# Reshaping a nanobody against serine/threonine-protein kinase 19

An aspartate on a helix, flanked in sequence by aromatic and small nonpolar residues, marked this site on serine/threonine-protein kinase 19 from Polyneoptera. All structures were predicted, and the binding outcomes were computed from them rather than measured.

Target: MSKRPSNSNFYGQSKKFRSSASSASSVQVTANERKVDDSYFSNTPSDTEAALLYLKSKFPIEKFEGRLPPVLLVHQIYSVIKCKTLVDRDVNSLQAKGVVRLFKLGGEETALVVVYSDELVNHIIQHCPTKPVINRFLKELIPKVQDVSIDKTLLQELGFTQQEMSDLVRAGLLTLRSTASFWFSFPNAGEFMRTYLKGRKSVLRTIRKCKFSEILQFELEQRKLEKSAKLGMLYHIHDMIGAELVKCIETTSGTLLRLTKK

Starting nanobody: QVQLVESGGGLVQAGGSLRLSCAASGRISSISPMGWFRQAPGKEREFVAVVLGGGGVTDYAHSVKGRFTISRDNAKNTVYLQMNSLKPEDTAVYYCAVRNIPRGSESKNYWGQGTQVTVSS

Predicted starting complex, target first:
């Protein structure tokens, strides 16, 4: 990353604090215990950002041979950060700042997908044809519309013709939501969705076959997945925990994963 | 409870190199940011470097960019700072820090005791 802006003196923030100053007369510490400015760790990155960066680093990019950027699920963050409300607020903030983009690849009732904006732009440049409509999508549409979907009317108001909308669908940047609206998407999102759903099903089946429908997490991590489950066991473990498809039970032998009743 | 222990400090001539290590005892999650700060006599502690994303993302203070490299070994719960092209201005006590993000509880910041780095002209 280019020098992160939160480092420009940094991390622009701020808010924080100035505490180093607050210490003037009230601090009764030895020299090696002098007040320390924690703002860098306390304010940026957030726990949610730290979790996202970790999950991104574990996405098995090589298994897809460049066909996908790192694709994450918002609920995977819940497998690491307990407070869902905090996570949702932080994700919305990252979206508003343009750091990430959100998608609903399987439609209204599916998981909320997260892709870092720079990874998305690079992916589109790499996989979409070099046409004026693609450039307009990247430079004019994406910056103005942050939502997971867009109405046909708004596209028309922004100057996109019916043929251009067709071209965006063919390029994998839009999918039909209704006769009057589209979901935002990206090239090869379908491969991600098929791989994700198939792999989740396979891992859940593996756990169900275990005695009491439970298994220690480290033991599950050692199990082999079907060749088609390219996302890997770690990806699906975070998926299942965050989606509450399993319960985590801490034992002296490690974390036990048990299928939820239902 | 997390404890951090720095090592690798010492006296070095300008232009030389040192490698600092910081070993963490206790449980540190893989997502927890780890970093280095420093404090020269009479000055406030300042940020030096941080490693994020379980090791994949780094950031640096402008004054050390290009000369210092931070890295992390999650298996050993250890963070390193490789310091090259050292200048007298780098003389300080260097502190290791972590914001531990445990599942199910609030994150918490931990600091080491520091290791002295002295760069002579």
């Amino acid at each position: 990353m280019s020098k992160r802006p939160s480092n420009s003196n940094f991390y622009g923030q701020s808010k924080k604090f100035r505490s180093s100053a607050s210490s003037a007369s009230s601090v009764q510490v030895t020299a090696n215990e002098r007040k320390v400015d924690d703002s860098y760790f306390s304010n940026t990155p957030s726990d949610t950002e730290a979790a996202l960066l970790y999950l991104k680093s574990k996405f098995p990019i090589e298994k897809f041979e460049g066909r996908l950027p790192p694709v994450l699920l918002v609920h995977q963050i819940y497998s690491v950060i307990k407070c869902k409300t905090l996570v949702d607020r932080d994700v919305n903030s990252l979206q508003a700042k343009g750091v990430v983009r959100l998608f609903k690849l399987g439609g209204e009732e599916t998981a909320l997908v997260v892709v870092y904006s720079d990874e998305l732009v690079n992916h589109i440049i790499q996989h979409c044809p070099t046409k004026p409509v693609i450039n307009r999508f990247l430079k004019e549409l994406i910056p103005k519309v942050q939502d997971v979907s867009i109405d046909k009317t708004l596209l028309q108001e922004l100057g996109f013709t019916q043929q251009e909308m067709s071209d965006l669908v063919r390029a994998g940047l839009l999918t039909l939501r209704s006769t009057a609206s589209f979901w935002f998407s990206f090239p090869n999102a379908g491969e991600f969705m098929r791989t994700y759903l198939k792999g989740r099903k396979s891992v859940l089946r593996t756990i169900r076959k275990c005695k009491f429908s439970e298994i220690l997490q480290f033991e599950l991590e050692q199990r082999k997945l079907e060749k088609s489950a390219k996302l890997g066991m770690l990806y699906h473990i975070h998926d299942m925990i965050g989606a509450e498809l399993v319960k985590c039970i801490e034992t002296t032998s490690g974390t036990l994963l048990r299928l939820t009743k239902k | 409870q997390v404890q951090l222990v720095e090592s690798g400090g010492g006296l070095v001539q300008a232009g030389g190199s040192l490698r600092l290590s910081c070993a963490a005892s206790g449980r540190i999650s893989s997502i927890s940011p780890m970093g280095w700060f420093r404090q020269a006599p009479g000055k406030e502690r300042e940020f030096v470097a941080v490693v994020l994303g379980g090791g994949g993302v780094t950031d640096y203070a402008h004054s050390v960019k290009g000369r210092f490299t931070i890295s992390r070994d999650n298996a050993k719960n250890t963070v390193y700072l490789q310091m090259n092209s050292l200048k007298p201005e780098d003389t300080a006590v260097y502190y290791c820090a972590v914001r531990n993000i445990p599942r199910g509880s609030e994150s918490k910041n931990y600091w080491g005791q520091g290791t002295q780095v002295t760069v002579s002209s």

Numbering runs sequentially along each chain, not by an antibody scheme. The aspartate, target D47, met R99, I101 and S107 of the binder's CDR3. CDR1 lay against target A50, A51, Y54 and V80, CDR2 reached P45, L53 and S57, and the framework covered V36 and Y40.

## Trial 1: I31E, P33Y and G54Y

Together, I31E, P33Y and G54Y lowered predicted affinity. In the parent, the best design so far, I31 rested on target A51, Y54 and V80, P33 sat on A50, and G54 grazed target Y54. A charge in that nonpolar patch or two bulky rings could have interfered, but the variant could not be placed reliably.

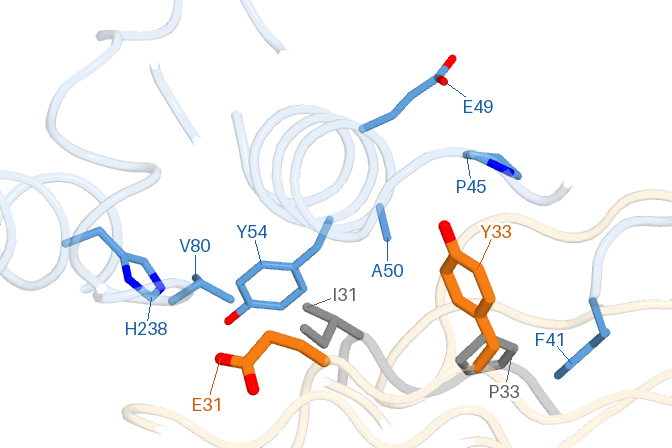
P33Y and I31E near target A50, Y54 and V80, with old side chains gray, new ones orange and target residues blue. Each close-up shows one of several predicted models, with close polar atoms joined by dashes; a bond that most other predictions lack is treated as absent in the text.

## Trial 2: G55D, R103D and E106G

Predicted affinity fell with G55D, R103D and E106G. Only R103 had made steady contact, lying against target S79 and hydrogen-bonding to its backbone. A short, negative aspartate probably could not do the same, although the pose was uncertain and the other changes may have contributed.

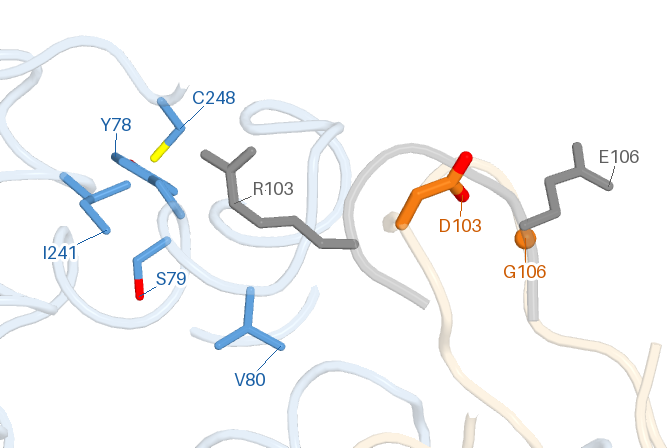
R103D and E106G laid onto the parent's pose, with target Y78, S79 and V80.

## Trial 3: I31M

I31M alone gave lower predicted affinity. Methionine kept this CDR1 position nonpolar, yet no dependable pose emerged. The patch formed by target A51, Y54 and V80 may have preferred compact, branched isoleucine to a longer, flexible chain.

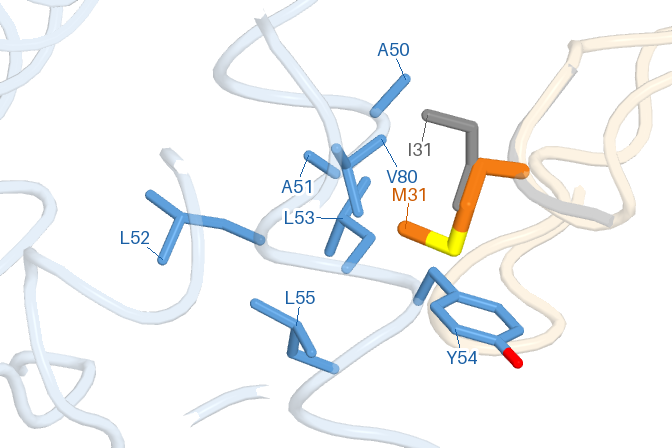
I31M on the parent's pose, beside target A51, Y54 and V80.

## Trial 4: S30T, L52N and R99Q

With S30T, L52N and R99Q, predicted affinity was far lower. Binder R99 had formed a salt bridge with target D47 and hydrogen bonds to the P45 and S46 backbone, while L52 contacted P45 and L53, and S30 touched Y54. Losing both a positive charge and a nonpolar contact was a plausible cause, though the changes were not separated.

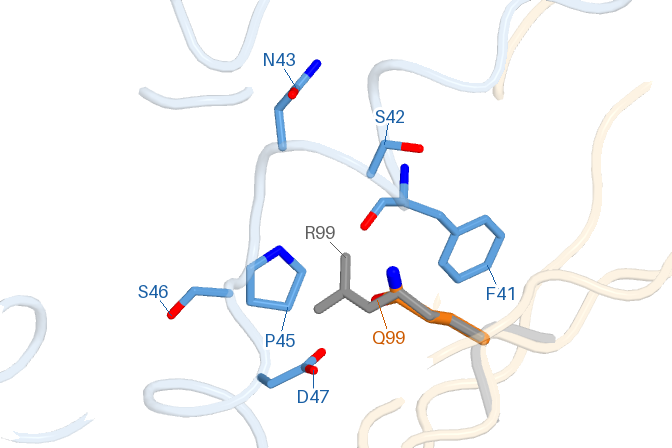
R99Q superimposed on the parent's pose, near target P45, S46 and D47.

## Trial 5: G35T, G104S and Y110W

G35T, G104S and Y110W raised predicted affinity, and all three were carried forward. T35 brushed target F41 and T44, where glycine had made no steady contact. S104 lost a faint touch on target K82, and W110, like the tyrosine before it, had no lasting partner.

The pose shifted, and binder N109 and W111 gained hydrogen bonds to target D37. The benefit may therefore have been indirect, and no single change could be credited.

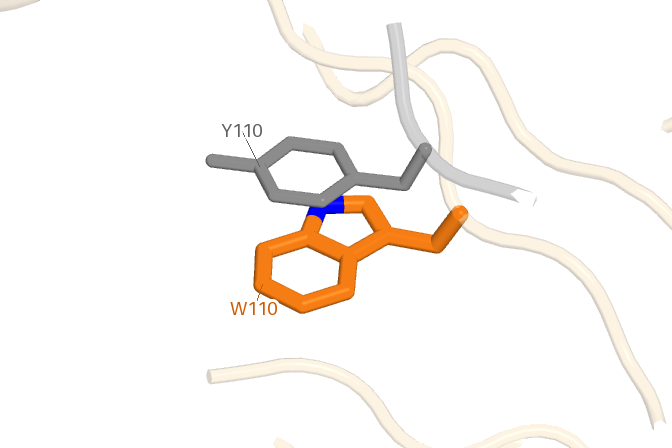
Y110W, with no target residue near enough to draw.

## Trial 6: S107N

On the new parent, S107N sent predicted affinity far lower. The serine hydroxyl in CDR3 had hydrogen-bonded to target D47. Asparagine can also donate a hydrogen bond, but its larger amide probably did not suit the spacing.

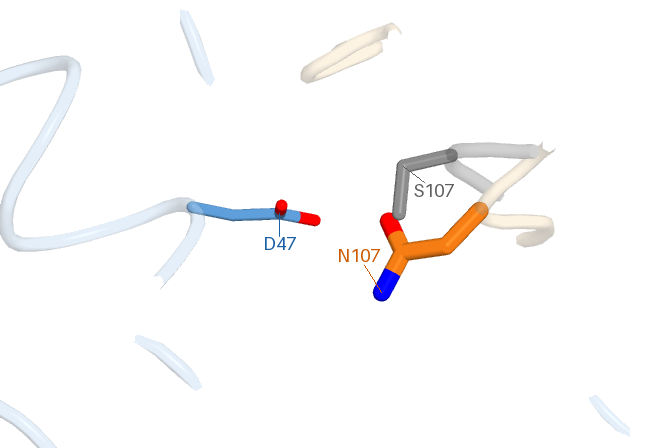
S107N laid onto the parent's pose, beside target D47.

## Trial 7: S30T, R103K and S107G

Combining S30T, R103K and S107G lowered predicted affinity sharply. S30 had touched target Y54, while R103 lay along S79 and V80 and hydrogen-bonded to the Y78 and S79 backbone. Lysine kept the charge without arginine's broad array of donors, and glycine removed the hydroxyl that had engaged target D47. Either loss could have mattered.

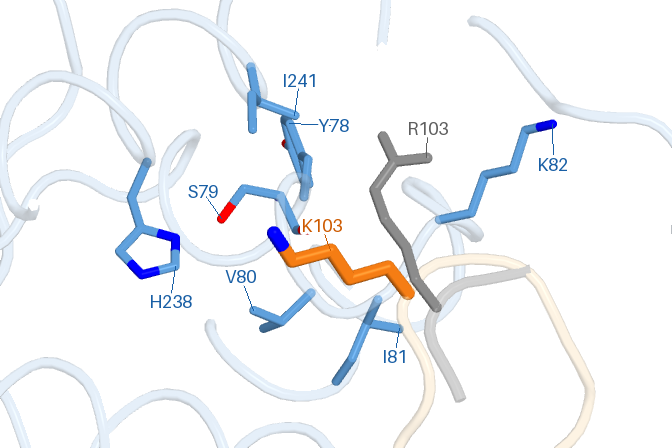
R103K on the parent's pose, near target Y78, S79 and V80.

## Trial 8: G54Y, D59S and N109Y

Predicted affinity was much lower after G54Y, D59S and N109Y. N109 had hydrogen-bonded to target D37 and rested against F41, G54 had skimmed target Y54 and S57, and D59 had no steady partner. Either new tyrosine might have crowded the interface, but there was no trustworthy pose to confirm it.

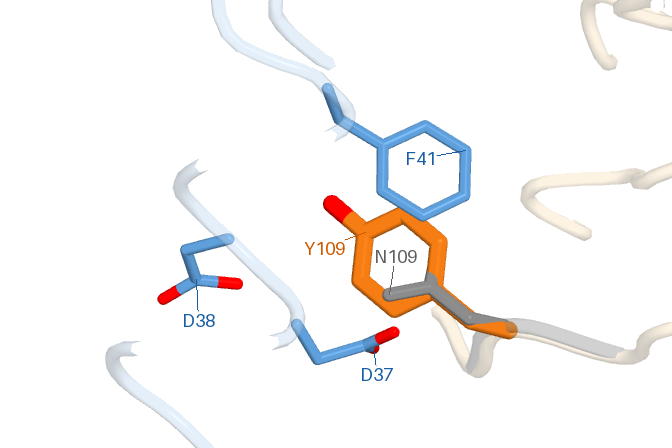
N109Y superimposed on the parent's pose, with target D37, D38 and F41.

## Trial 9: R103Y

R103Y gave higher predicted affinity and became part of the parent. Arginine's hydrogen bonds to the target Y78 and S79 backbone were lost. In a shifted pose, tyrosine kept contact with S79 and V80, extended it to I81 and K82, and formed a main-chain hydrogen bond with the K82 backbone. A broad ring lying along this stretch apparently more than repaid the loss.

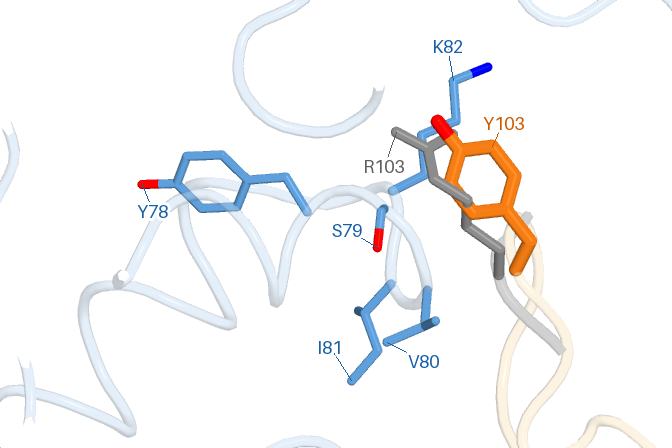
R103Y beside target Y78 to K82, with the old binder laid onto the new pose.

## Trial 10: I31T, D59M and Y103K

A large drop in predicted affinity followed I31T, D59M and Y103K. Threonine put a smaller, polar group where I31 had contacted target A51, Y54, V80 and I81, and lysine removed the ring along S79 to K82. Both were likelier causes than the change at D59, which had no steady target contact.

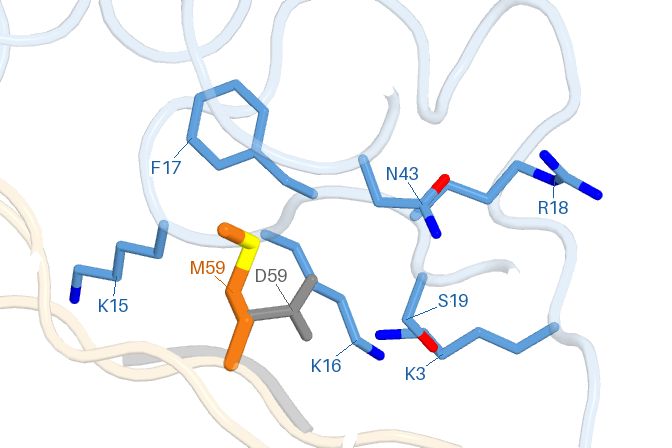
D59M on the parent's pose, with target N43 and K15 to S19.

## Trial 11: S30F, G54Y and K108L

S30F, G54Y and K108L left predicted affinity far below the parent's. S30 had rested on target Y54, G54 had grazed target Y54, S57 and K58, and K108 had just reached R34. Two added rings around the same target tyrosine may have been too much bulk, though the variant's placement was unresolved.

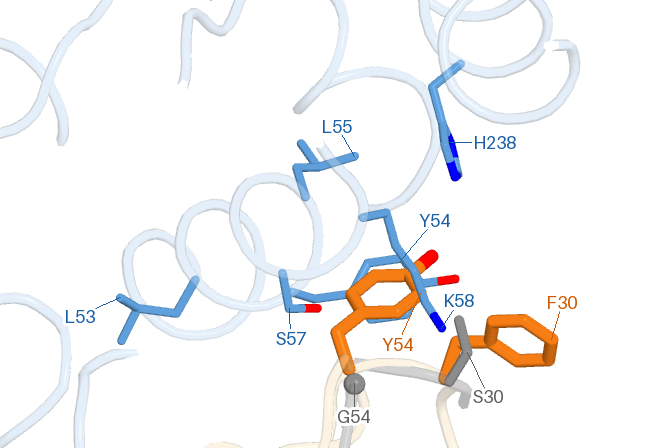
G54Y and S30F laid onto the parent's pose, near target Y54, S57 and K58.

## Trial 12: Y103A

Y103A lowered predicted affinity steeply. Alanine could in principle have kept the main-chain hydrogen bond to target K82, but its methyl could not cover S79 to K82. This single change suggested that the side chain itself was important.

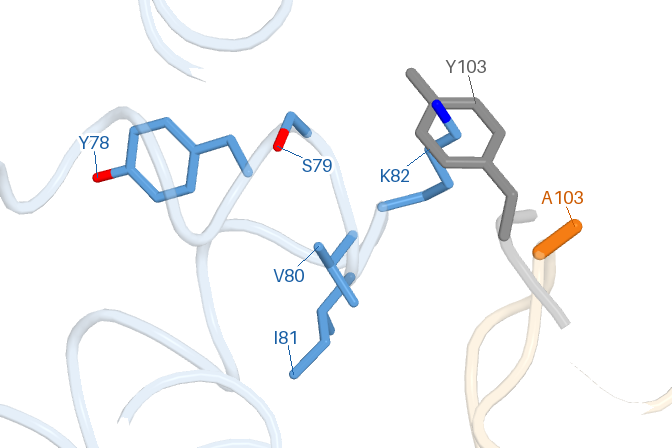
Y103A beside target S79, V80, I81 and K82.

## Trial 13: G53F

With G53F, predicted affinity came out far lower. This CDR2 glycine had only brushed target Y54, so lost contacts hardly explained the result. The ring may have lacked room against the helix, or the loop may have needed glycine's backbone freedom.

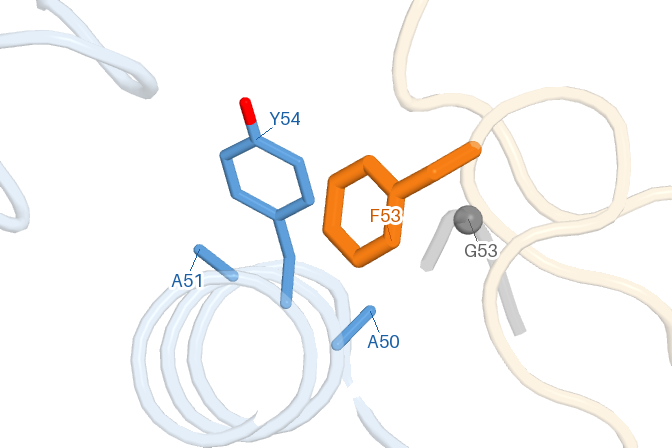
G53F near target A50, A51 and Y54.

## Trial 14: I101D

I101D brought much lower predicted affinity. The CDR3 isoleucine had leaned on target D47 and I81. Aspartate removed that nonpolar surface and would have set one negative charge beside another, so repulsion was a reasonable inference.

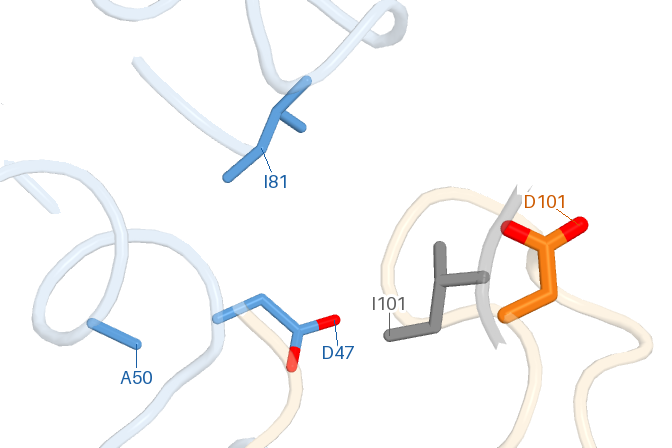
I101D with target D47, A50 and I81.

## Trial 15: I31L

Predicted affinity fell a long way with I31L. Leucine matches isoleucine in size but branches one carbon farther out. Taken with the methionine result, this suggested that target A51, Y54, V80 and I81 selected for shape as well as nonpolar character.

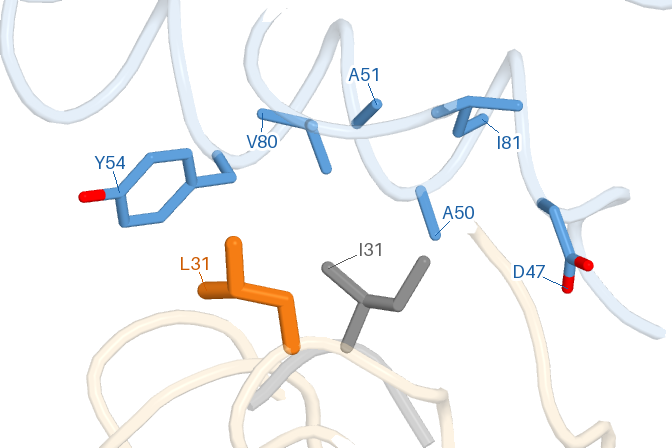
I31L among target A51, Y54, V80 and I81.

## Trial 16: V50Y

V50Y made predicted affinity far higher and was kept. The CDR2 valine had scarcely reached target T44, whereas tyrosine lay against both T44 and P45. As the pose shifted, binder I31 gained contact with target A50, P33 with P45 and F47 with T44, while L52 left P45. The ring probably filled a gap over this target loop and helped its neighbors settle.

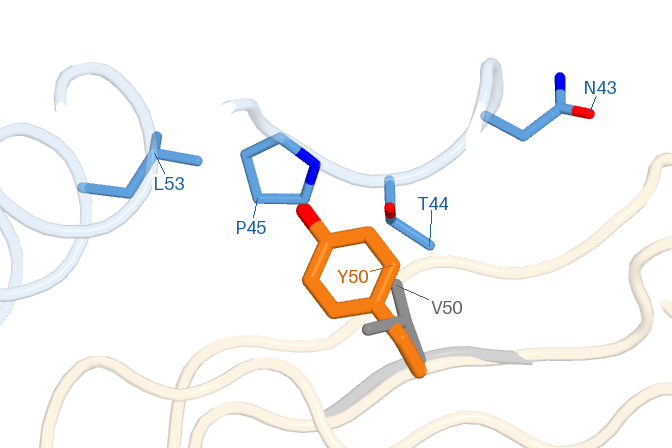
V50Y near target N43, T44 and P45, with the old binder laid onto the new pose.

## The design with G35T, V50Y, R103Y, G104S and Y110W

The best design carried these five changes, with a confidently modelled interface and far higher predicted affinity than the starting nanobody.

Final nanobody: QVQLVESGGGLVQAGGSLRLSCAASGRISSISPMTWFRQAPGKEREFVAYVLGGGGVTDYAHSVKGRFTISRDNAKNTVYLQMNSLKPEDTAVYYCAVRNIPYSSESKNWWGQGTQVTVSS

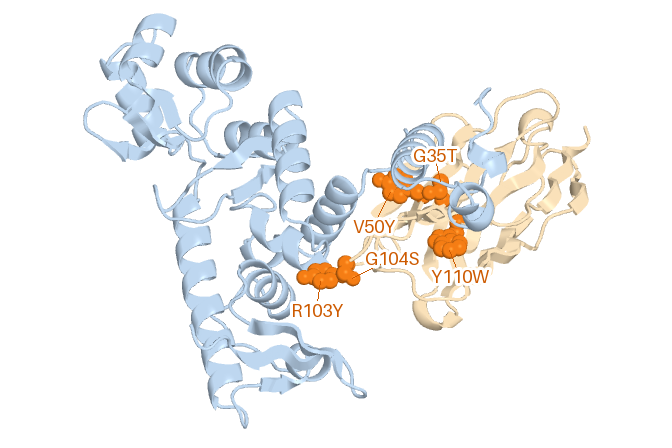
The final complex, with the target pale blue, the binder pale orange and side chains changed from the start as orange spheres.

## What this target wants from a binder

The predictions favored a positive R99, a small hydroxyl at S107 and a nonpolar I101 around target D47. They also favored isoleucine at binder 31, against target A50, A51, Y54, V80 and I81, and tyrosines at binder 50 and 103, covering target T44 and P45 and the stretch from S79 to K82. In the final model, binder F37, A97, N109 and W111 surrounded target F41, with N109 also hydrogen-bonding to D37.

The predictions disfavored other nonpolar shapes at binder 31, a ring at 53, an acid at 101, truncation at 103 and a larger amide at 107. Replacing binder S30, P33, L52, G54, R99 or N109 also accompanied lower predicted affinity, but only alongside other changes, so those warnings were less certain.